# Side-chain swaps in a minibinder for a DUF4258 protein

The target is a DUF4258 domain-containing protein from Chlorobiaceae.

Target sequence: MLLFSKHLCEMLVQRNIADLWVQQAFNEPDYIESYDDGTRHYLKQIVENENRWLRVVVNIDEIPNKGVTAFFDRRLRGKT

Starting binder sequence: NILEELRKENKAVADELERVFREVGLLDESEAKDIKIDQLFQFIVVLKEGVSLEELEEDFKGSDFMRKLIKRLKEKAANQ

Modelled complex:
């Protein structure tokens, strides 16, 4: 289970991102991208939210790994 | 200071934040009292992914420091 700080959780609510969607992306991602900056990005198409792509970003340089943010990535609109 | 705290969590992200501070010039880190390091981490990651400055401005409108930072970034972008 991926946990965010209270401040990050509040921002996700402001962005209308359900915790369930974040957990789905983390647990059953459609794609995973790893970056040299020590972050891992979990990508999931959220069928119940207009098939939008959710990008969940995790800091993997910290133990235990910490959720950084999540947002719908408009660059992936139309991706199948 | 806040850069050093962020660097403990992720060096690459802290280096990017430092670069952004240098780009906008003259920001006093002591003014960053109204924002937490995990929010700055979030900001840098989302900025690197190409989310528009207008969208970021809405995300961080509760912080005077972040409003100033984003305003300077928008001014710099207009000169590029």
């Amino acid at each position: 289970m991926l946990l965010f700080s209270k401040h990050l959780c509040e921002m996700l609510v402001q962005r209308n991102i359900a915790d369930l969607w974040v957990q789905q992306a983390f647990n059953e991602p459609d794609y995973i991208e790893s970056y040299d900056d020590g972050t891992r990005h979990y990508l999931k198409q959220i069928v119940e939210n207009e098939n939008r792509w959710l990008r969940v970003v995790v800091n993997i340089d910290e133990i235990p790994n910490k959720g950084v943010t999540a947002f719908f990535d408009r660059r992936l609109r139309g991706k199948t | 200071n806040i850069l050093e705290e962020l660097r403990k969590e992720n060096k690459a992200v802290a280096d990017e934040l430092e670069r952004v501070f240098r780009e906008v010039g003259l920001l006093d880190e002591s003014e960053a009292k109204d924002i937490k390091i995990d929010q700055l981490f979030q900001f840098i990651v989302v900025l690197k992914e190409g989310v528009s400055l207008e969208e970021l401005e809405e995300d961080f409108k509760g912080s005077d420091f972040m409003r100033k930072l984003i305003k300077r970034l928008k001014e710099k972008a207009a000169n590029q």

Every structure and binding outcome described here is predicted by computation rather than measured.

## The surface near target Phe71 and Arg74

By the model's reckoning, the Glu49Leu+Glu55Pro variant is a weaker binder than the template, meaning the best design so far, here the starting sequence. Glu49, on binder helix 3, forms salt bridges with target Arg55 and Arg75 and rests against Phe71, while Glu55, on binder helix 4, only grazes target Arg74. The variant has no reliable placement on the target, and neither swap can be blamed alone.

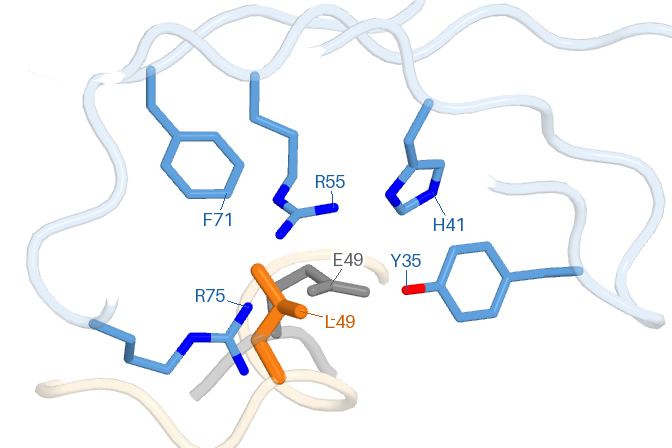
Glu49Leu overlaid on the template's pose, with the old side chain gray, the new one orange, and target Tyr35, His41, Arg55, Phe71 and Arg75 blue. Each close-up shows one of several predicted models, with close polar atoms joined by dashes; the description keeps to bonds found in a majority of the models.

On this prediction, Val46Ile would make binding weaker. The helix 3 valine sits against target Thr69 and Phe71, and with isoleucine the binding mode becomes uncertain. An extra carbon on a stiff, branched side chain may be the wrong shape for this spot.

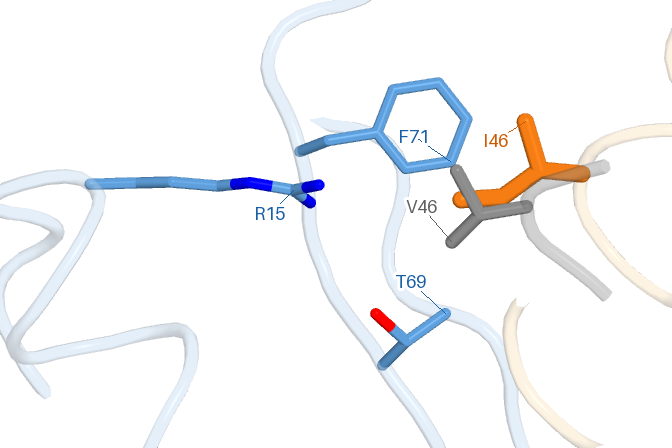
Val46Ile beside target Arg15, Thr69 and Phe71.

With Glu55Lys, the binder likely ranks below the template. The swap reverses the charge beside target Arg74, so repulsion is a plausible cause, although the modelled complex is too uncertain to show it.

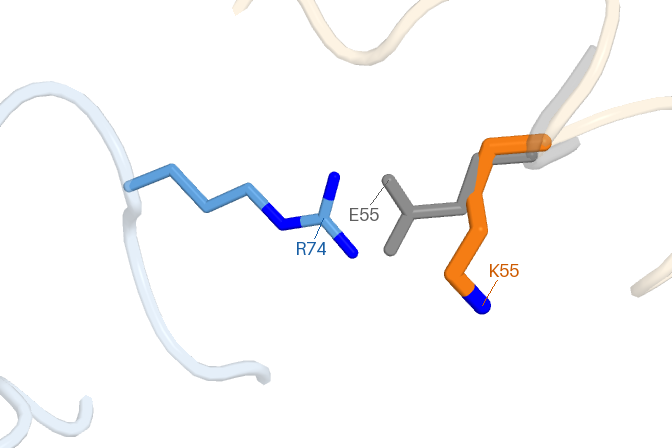
Glu55Lys overlaid on the template's pose, near target Arg74.

## Binder loops and the surface near target His7

The Lys61Ser swap loosens the binder's predicted hold. This loop lysine has no consistent partner on the target, and the variant cannot be placed with confidence, so the contacts do not explain the loss.

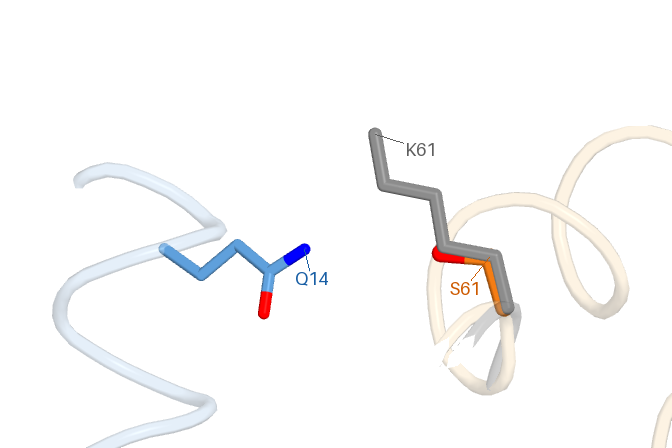
Lys61Ser overlaid on the template's pose, with target Gln14.

The model rates Lys36Trp a weaker binder than the template. The lysine, in a binder loop, leans on target His7. A rigid double ring may fit poorly where a flexible chain lay, but no dependable structure emerges to check this.

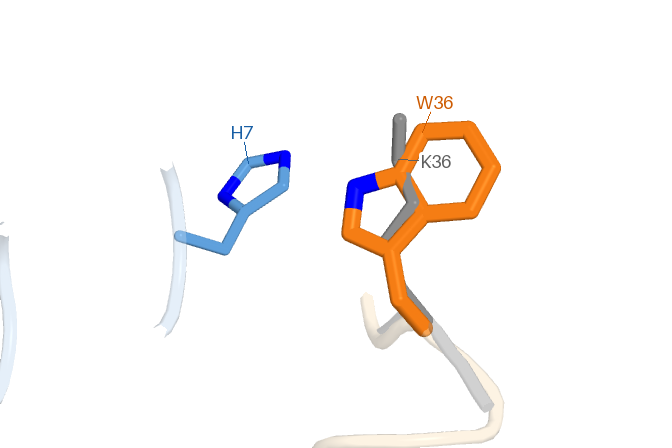
Lys36Trp overlaid on the template's pose, beside target His7.

As predicted, Gln42Asp would make binding far stronger. The glutamine, on binder helix 3, lies against target Leu8, Met11 and Thr69. Aspartate instead hydrogen-bonds to target His7 and Thr69 and forms a salt bridge with Arg15. Elsewhere, binder Glu49 gains a hydrogen bond to target Tyr35, and binder Lys36 leaves target His7.

The likely lesson is that a short carboxylate can satisfy neighboring hydrogen-bond donors and a positive charge at once, where the neutral amide offers only packing. This variant becomes the template.

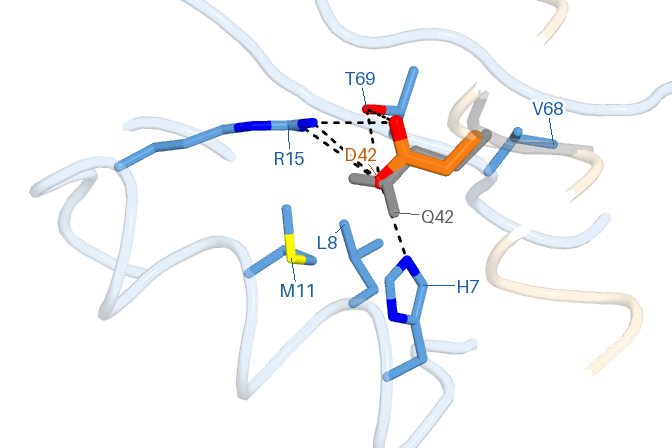
Gln42Asp among target His7, Leu8, Met11, Arg15 and Thr69.

## Around target Asn59 and Arg15

With Asn10Tyr, the binder is expected to rank far below the template. From a binder loop, Asn10 hydrogen-bonds to the backbone of target Asp37 and to target Asn59. Tyrosine is probably too large to reproduce that bridge, and the variant finds no convincing position.

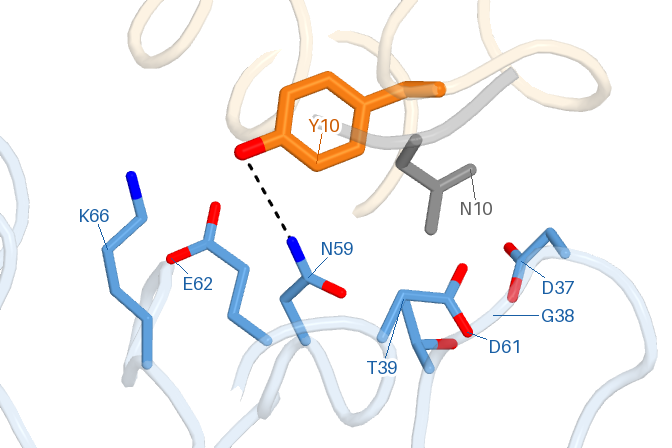
Asn10Tyr near target Asp37, Thr39, Asn59 and Asp61.

Asn10Ile leaves the computed hold much looser, again without a trustworthy complex. Isoleucine is close to asparagine in size, but its side chain cannot form hydrogen bonds. This suggests that the position needs correctly placed polar atoms as well as compactness.

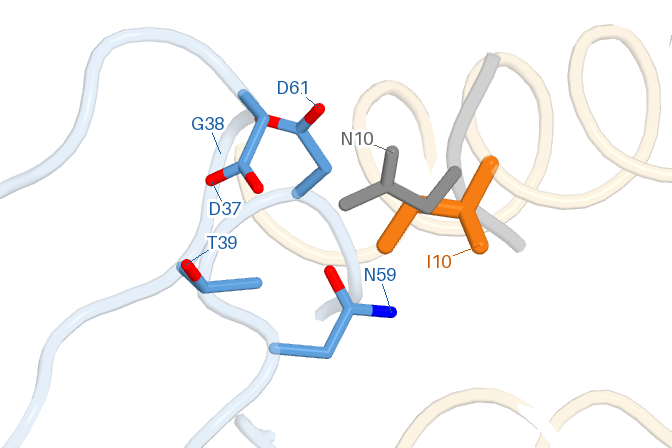
Asn10Ile overlaid on the template's pose, near target Asp37, Thr39 and Asn59.

By the model's estimate, Phe41Ala is a weaker binder than the template. The helix 3 phenylalanine covers target Asn59 and Val68, whereas alanine scarcely reaches Val68. The hydrogen bonds from binder Asn10 to target Asn59 and from binder Glu49 to target Tyr35 also vanish, so the ring may both bury surface and steady the wider interface.

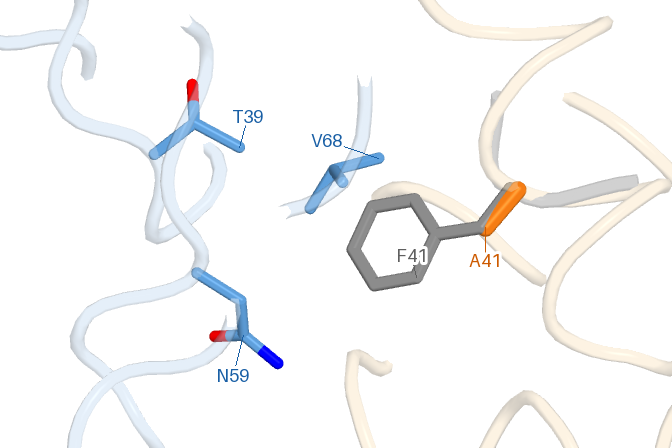
Phe41Ala facing target Thr39, Asn59 and Val68.

On this prediction, Asp59Phe would make binding much weaker. On binder helix 4, Asp59 touches target Met11, makes a backbone hydrogen bond with Gln14 and pairs its charge with Arg15. The variant's placement is unresolved, but a bulky, uncharged ring cannot keep that salt bridge, which may account for the loss.

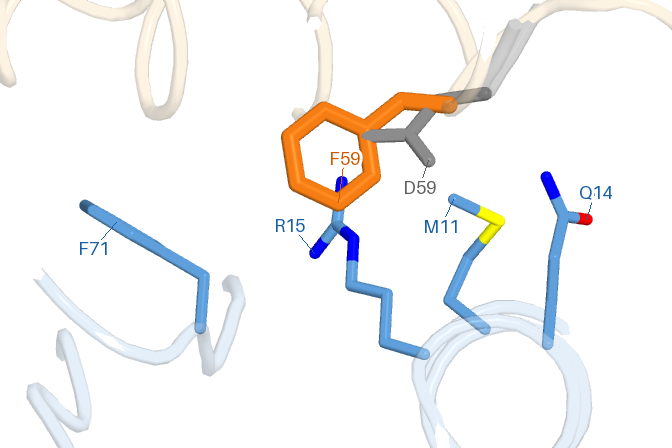
Asp59Phe overlaid on the template's pose, with target Met11, Gln14, Arg15 and Phe71.

With Phe41Pro, the binder likely ranks far below the template, and no clear binding mode remains. Like alanine, proline gives up the ring that covers target Asn59 and Val68. It also lacks the backbone NH that a helix relies on, so distortion of binder helix 3 could explain the heavier penalty.

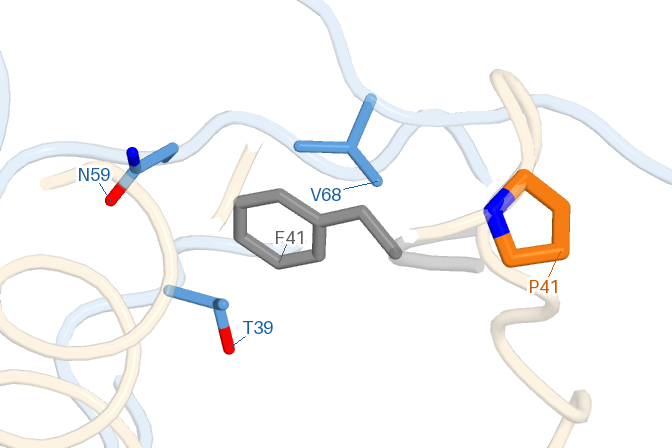
Phe41Pro overlaid on the template's pose, facing target Thr39, Asn59 and Val68.

Glu9Arg tightens the predicted hold. On binder helix 1, both residues make a backbone hydrogen bond with target Asn59 and lie against target Glu62. Replacing an acid with a base beside Glu62 presumably relieves repulsion. That seems to outweigh the arginine's nearness to positive target Lys66 and a lost contact between binder Val45 and target Thr69. The template now carries Glu9Arg+Gln42Asp.

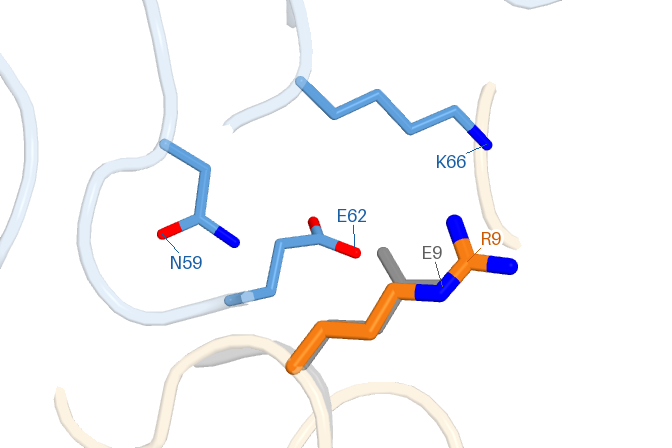
Glu9Arg beside target Asn59, Glu62 and Lys66.

## From target His7 to the aromatic patch

The model judges Gln39Met about as good a binder as the template. Either side chain rests on target His7 from binder helix 3, suggesting that this contact does not need an amide. A new contact between binder Glu55 and target Arg74 brings no evident benefit, and the template keeps its glutamine.

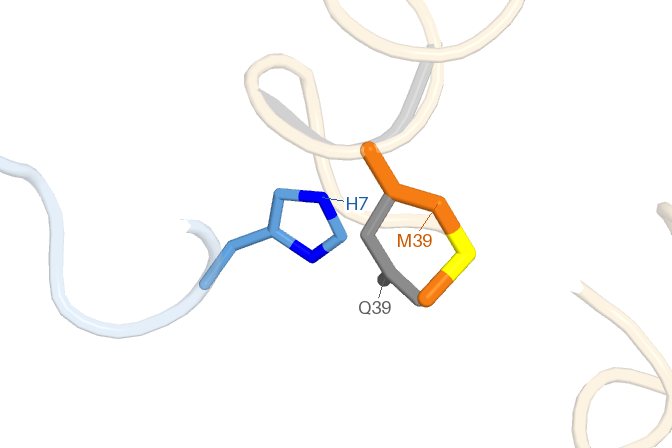
Gln39Met against target His7.

According to the prediction, Val46Met+Glu49Met would make binding stronger. Binder Met46 keeps valine's contacts with target Thr69 and Phe71 and also reaches Arg15. Binder Met49 gives up the salt bridges to target Arg55 and Arg75, but still lies against Tyr35, His41, Arg55 and Phe71 and retains a backbone hydrogen bond with Arg75. The hydrogen bond to target Tyr35 goes, as does the like-charge pairing with target Asp73.

Binder Val45 also regains target Thr69, while binder Asp59 loses its backbone bond with target Gln14. Flexible, nonpolar methionines may mold well to this aromatic patch, though neither swap can be credited separately. Both enter the template.

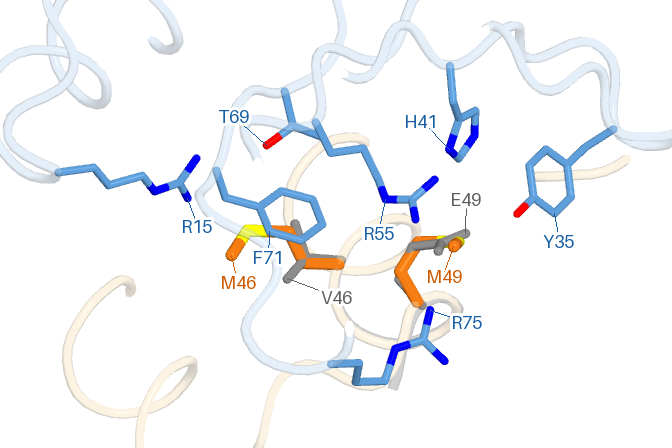
Val46Met+Glu49Met with target Arg15, Tyr35, His41, Arg55, Thr69, Phe71 and Arg75.

With Arg9Asn+Met49Lys, the binder is expected to fall far below the template. Binder Asn9 keeps the backbone bond with target Asn59 but loses the packing and salt bridge that Arg9 makes with target Glu62 in the current template. Binder Lys49 hydrogen-bonds to target Tyr35 and preserves much of the packing, yet brings a positive charge close to target Arg55. Binder Asp38 also trades its salt bridge with target Lys66 for a hydrogen bond to target Ser5. Poorer charge matching at either swapped site could be responsible.

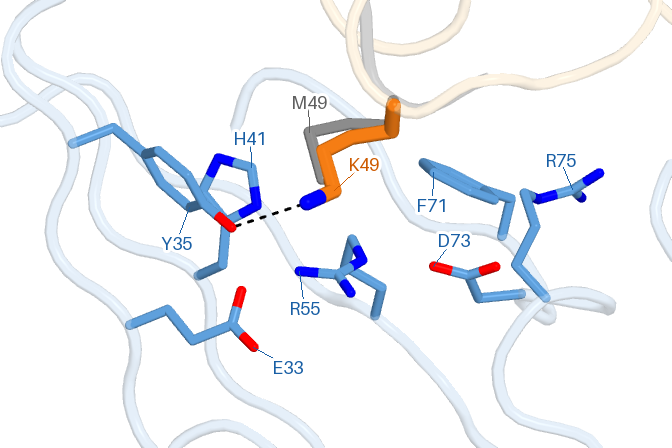
Met49Lys among target Tyr35, His41, Arg55, Phe71 and Arg75.

Glu55Pro leaves the modelled hold neither tighter nor looser. The salt bridge that binder Glu55 now makes with target Arg74 disappears, while binder Asp59 gains a hydrogen bond to target Gln14 and binder Phe60 meets target His7. The bridge may be dispensable, or these gains may offset it. The result hints that leucine was the difficulty in Glu49Leu+Glu55Pro, although the template differed then. Glu55 stays.

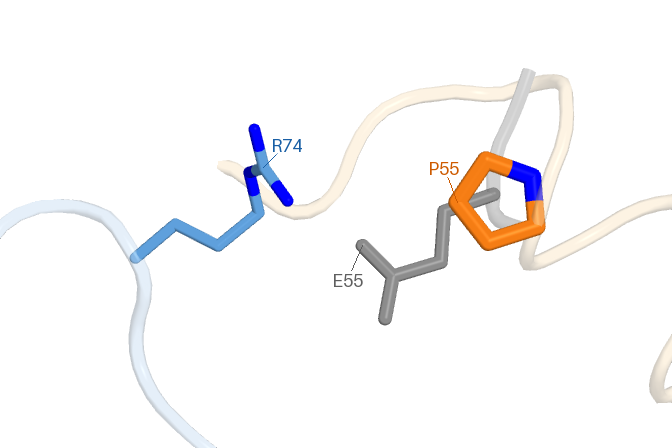
Glu55Pro near target Arg74.

## Polar contacts with target Asp37, Arg15 and Thr69

By the model's reckoning, Arg9His+Asn10His is a much weaker binder than the template. Binder His9 loses target Asn59 and Glu62 and merely brushes Asp61. Binder His10 still hydrogen-bonds to target Asn59 but no longer to the backbone of Asp37. Added contacts from binder Asp59 to target Gln14 and Arg15 apparently cannot compensate, and each swap's share of the loss is unknown.

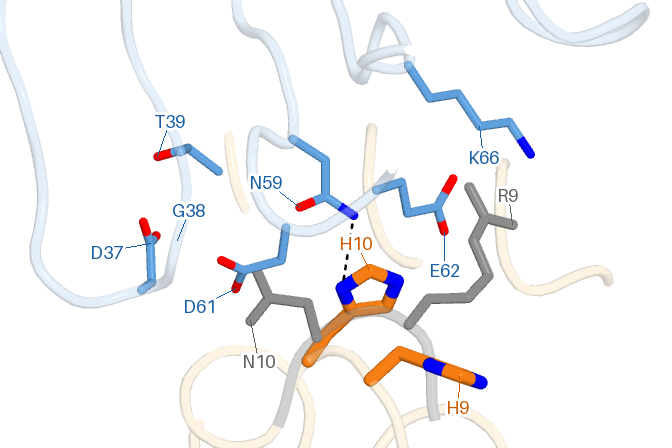
Arg9His+Asn10His near target Asp37, Asn59, Asp61 and Glu62.

On this prediction, Asp42Tyr+Asp59Ser would make binding far weaker. Together the swaps remove both salt bridges to target Arg15. Binder Tyr42 hydrogen-bonds to that arginine and lies against target Met11 and Thr69, but drops the hydrogen bonds to His7 and Thr69, while binder Ser59 hardly reaches the arginine. Binder Val45, Met46 and Met49 each lose some packing too. Lost charge and added bulk may both contribute.

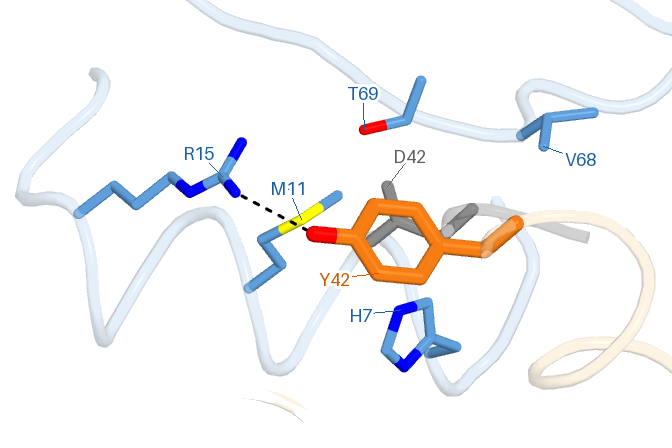
Asp42Tyr among target His7, Met11, Arg15, Val68 and Thr69.

With Asp42Ser, the binder likely ranks below the template. Serine keeps the hydrogen bond to target Thr69 but loses His7 and Arg15. The salt bridges from binder Arg9 to target Glu62 and from binder Asp38 to target Lys66 also go, along with binder Val45's contact with target Val68. A small polar side chain thus appears to do only part of the carboxylate's job, and Asp42 stays.

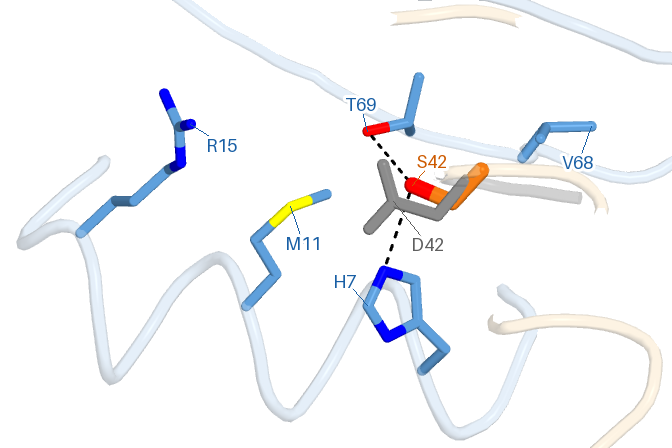
Asp42Ser with target His7, Met11, Arg15, Val68 and Thr69.

## The interface as a whole

The best design in the series carries Glu9Arg+Gln42Asp+Val46Met+Glu49Met and is predicted to bind far better than the starting sequence, with a confidently modelled interface.

Final binder sequence: NILEELRKRNKAVADELERVFREVGLLDESEAKDIKIDQLFDFIVMLKMGVSLEELEEDFKGSDFMRKLIKRLKEKAANQ

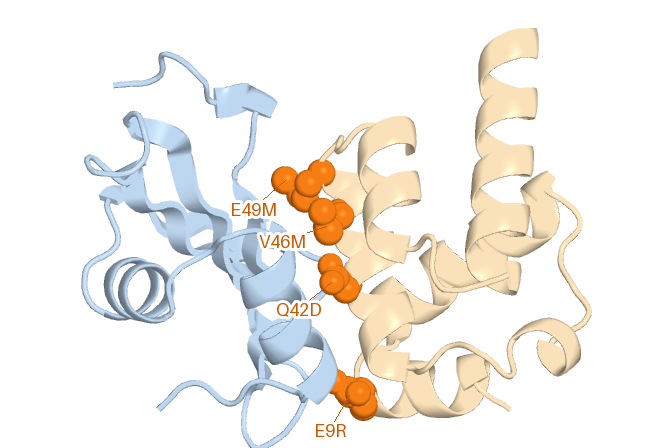
The final complex, with the target pale blue, the binder pale orange and the side chains that differ from the start shown as orange spheres.

The predictions favor a binder whose helix 3 combines a precise polar anchor with broad nonpolar packing. The anchor is aspartate at position 42, engaging target His7, Arg15 and Thr69, supported by another aspartate at binder position 59. The packing comes from phenylalanine at binder position 41, over target Asn59 and Val68, and from methionines at 46 and 49, favored as a pair, around target Phe71. Beyond that helix, they favor asparagine at binder position 10 to bridge target Asp37 and Asn59, and arginine at 9 to face target Glu62.

Methionine at binder position 39 and proline at 55 appear tolerated. The predictions argue against replacing binder Asn10 or either of those aspartates, against alanine or proline at 41, and against isoleucine at 46. Tryptophan at 36 and serine at 61 are also disfavored, for less clear reasons. Lysine looks best avoided at 55, and probably at 49, where it would face the target's arginines.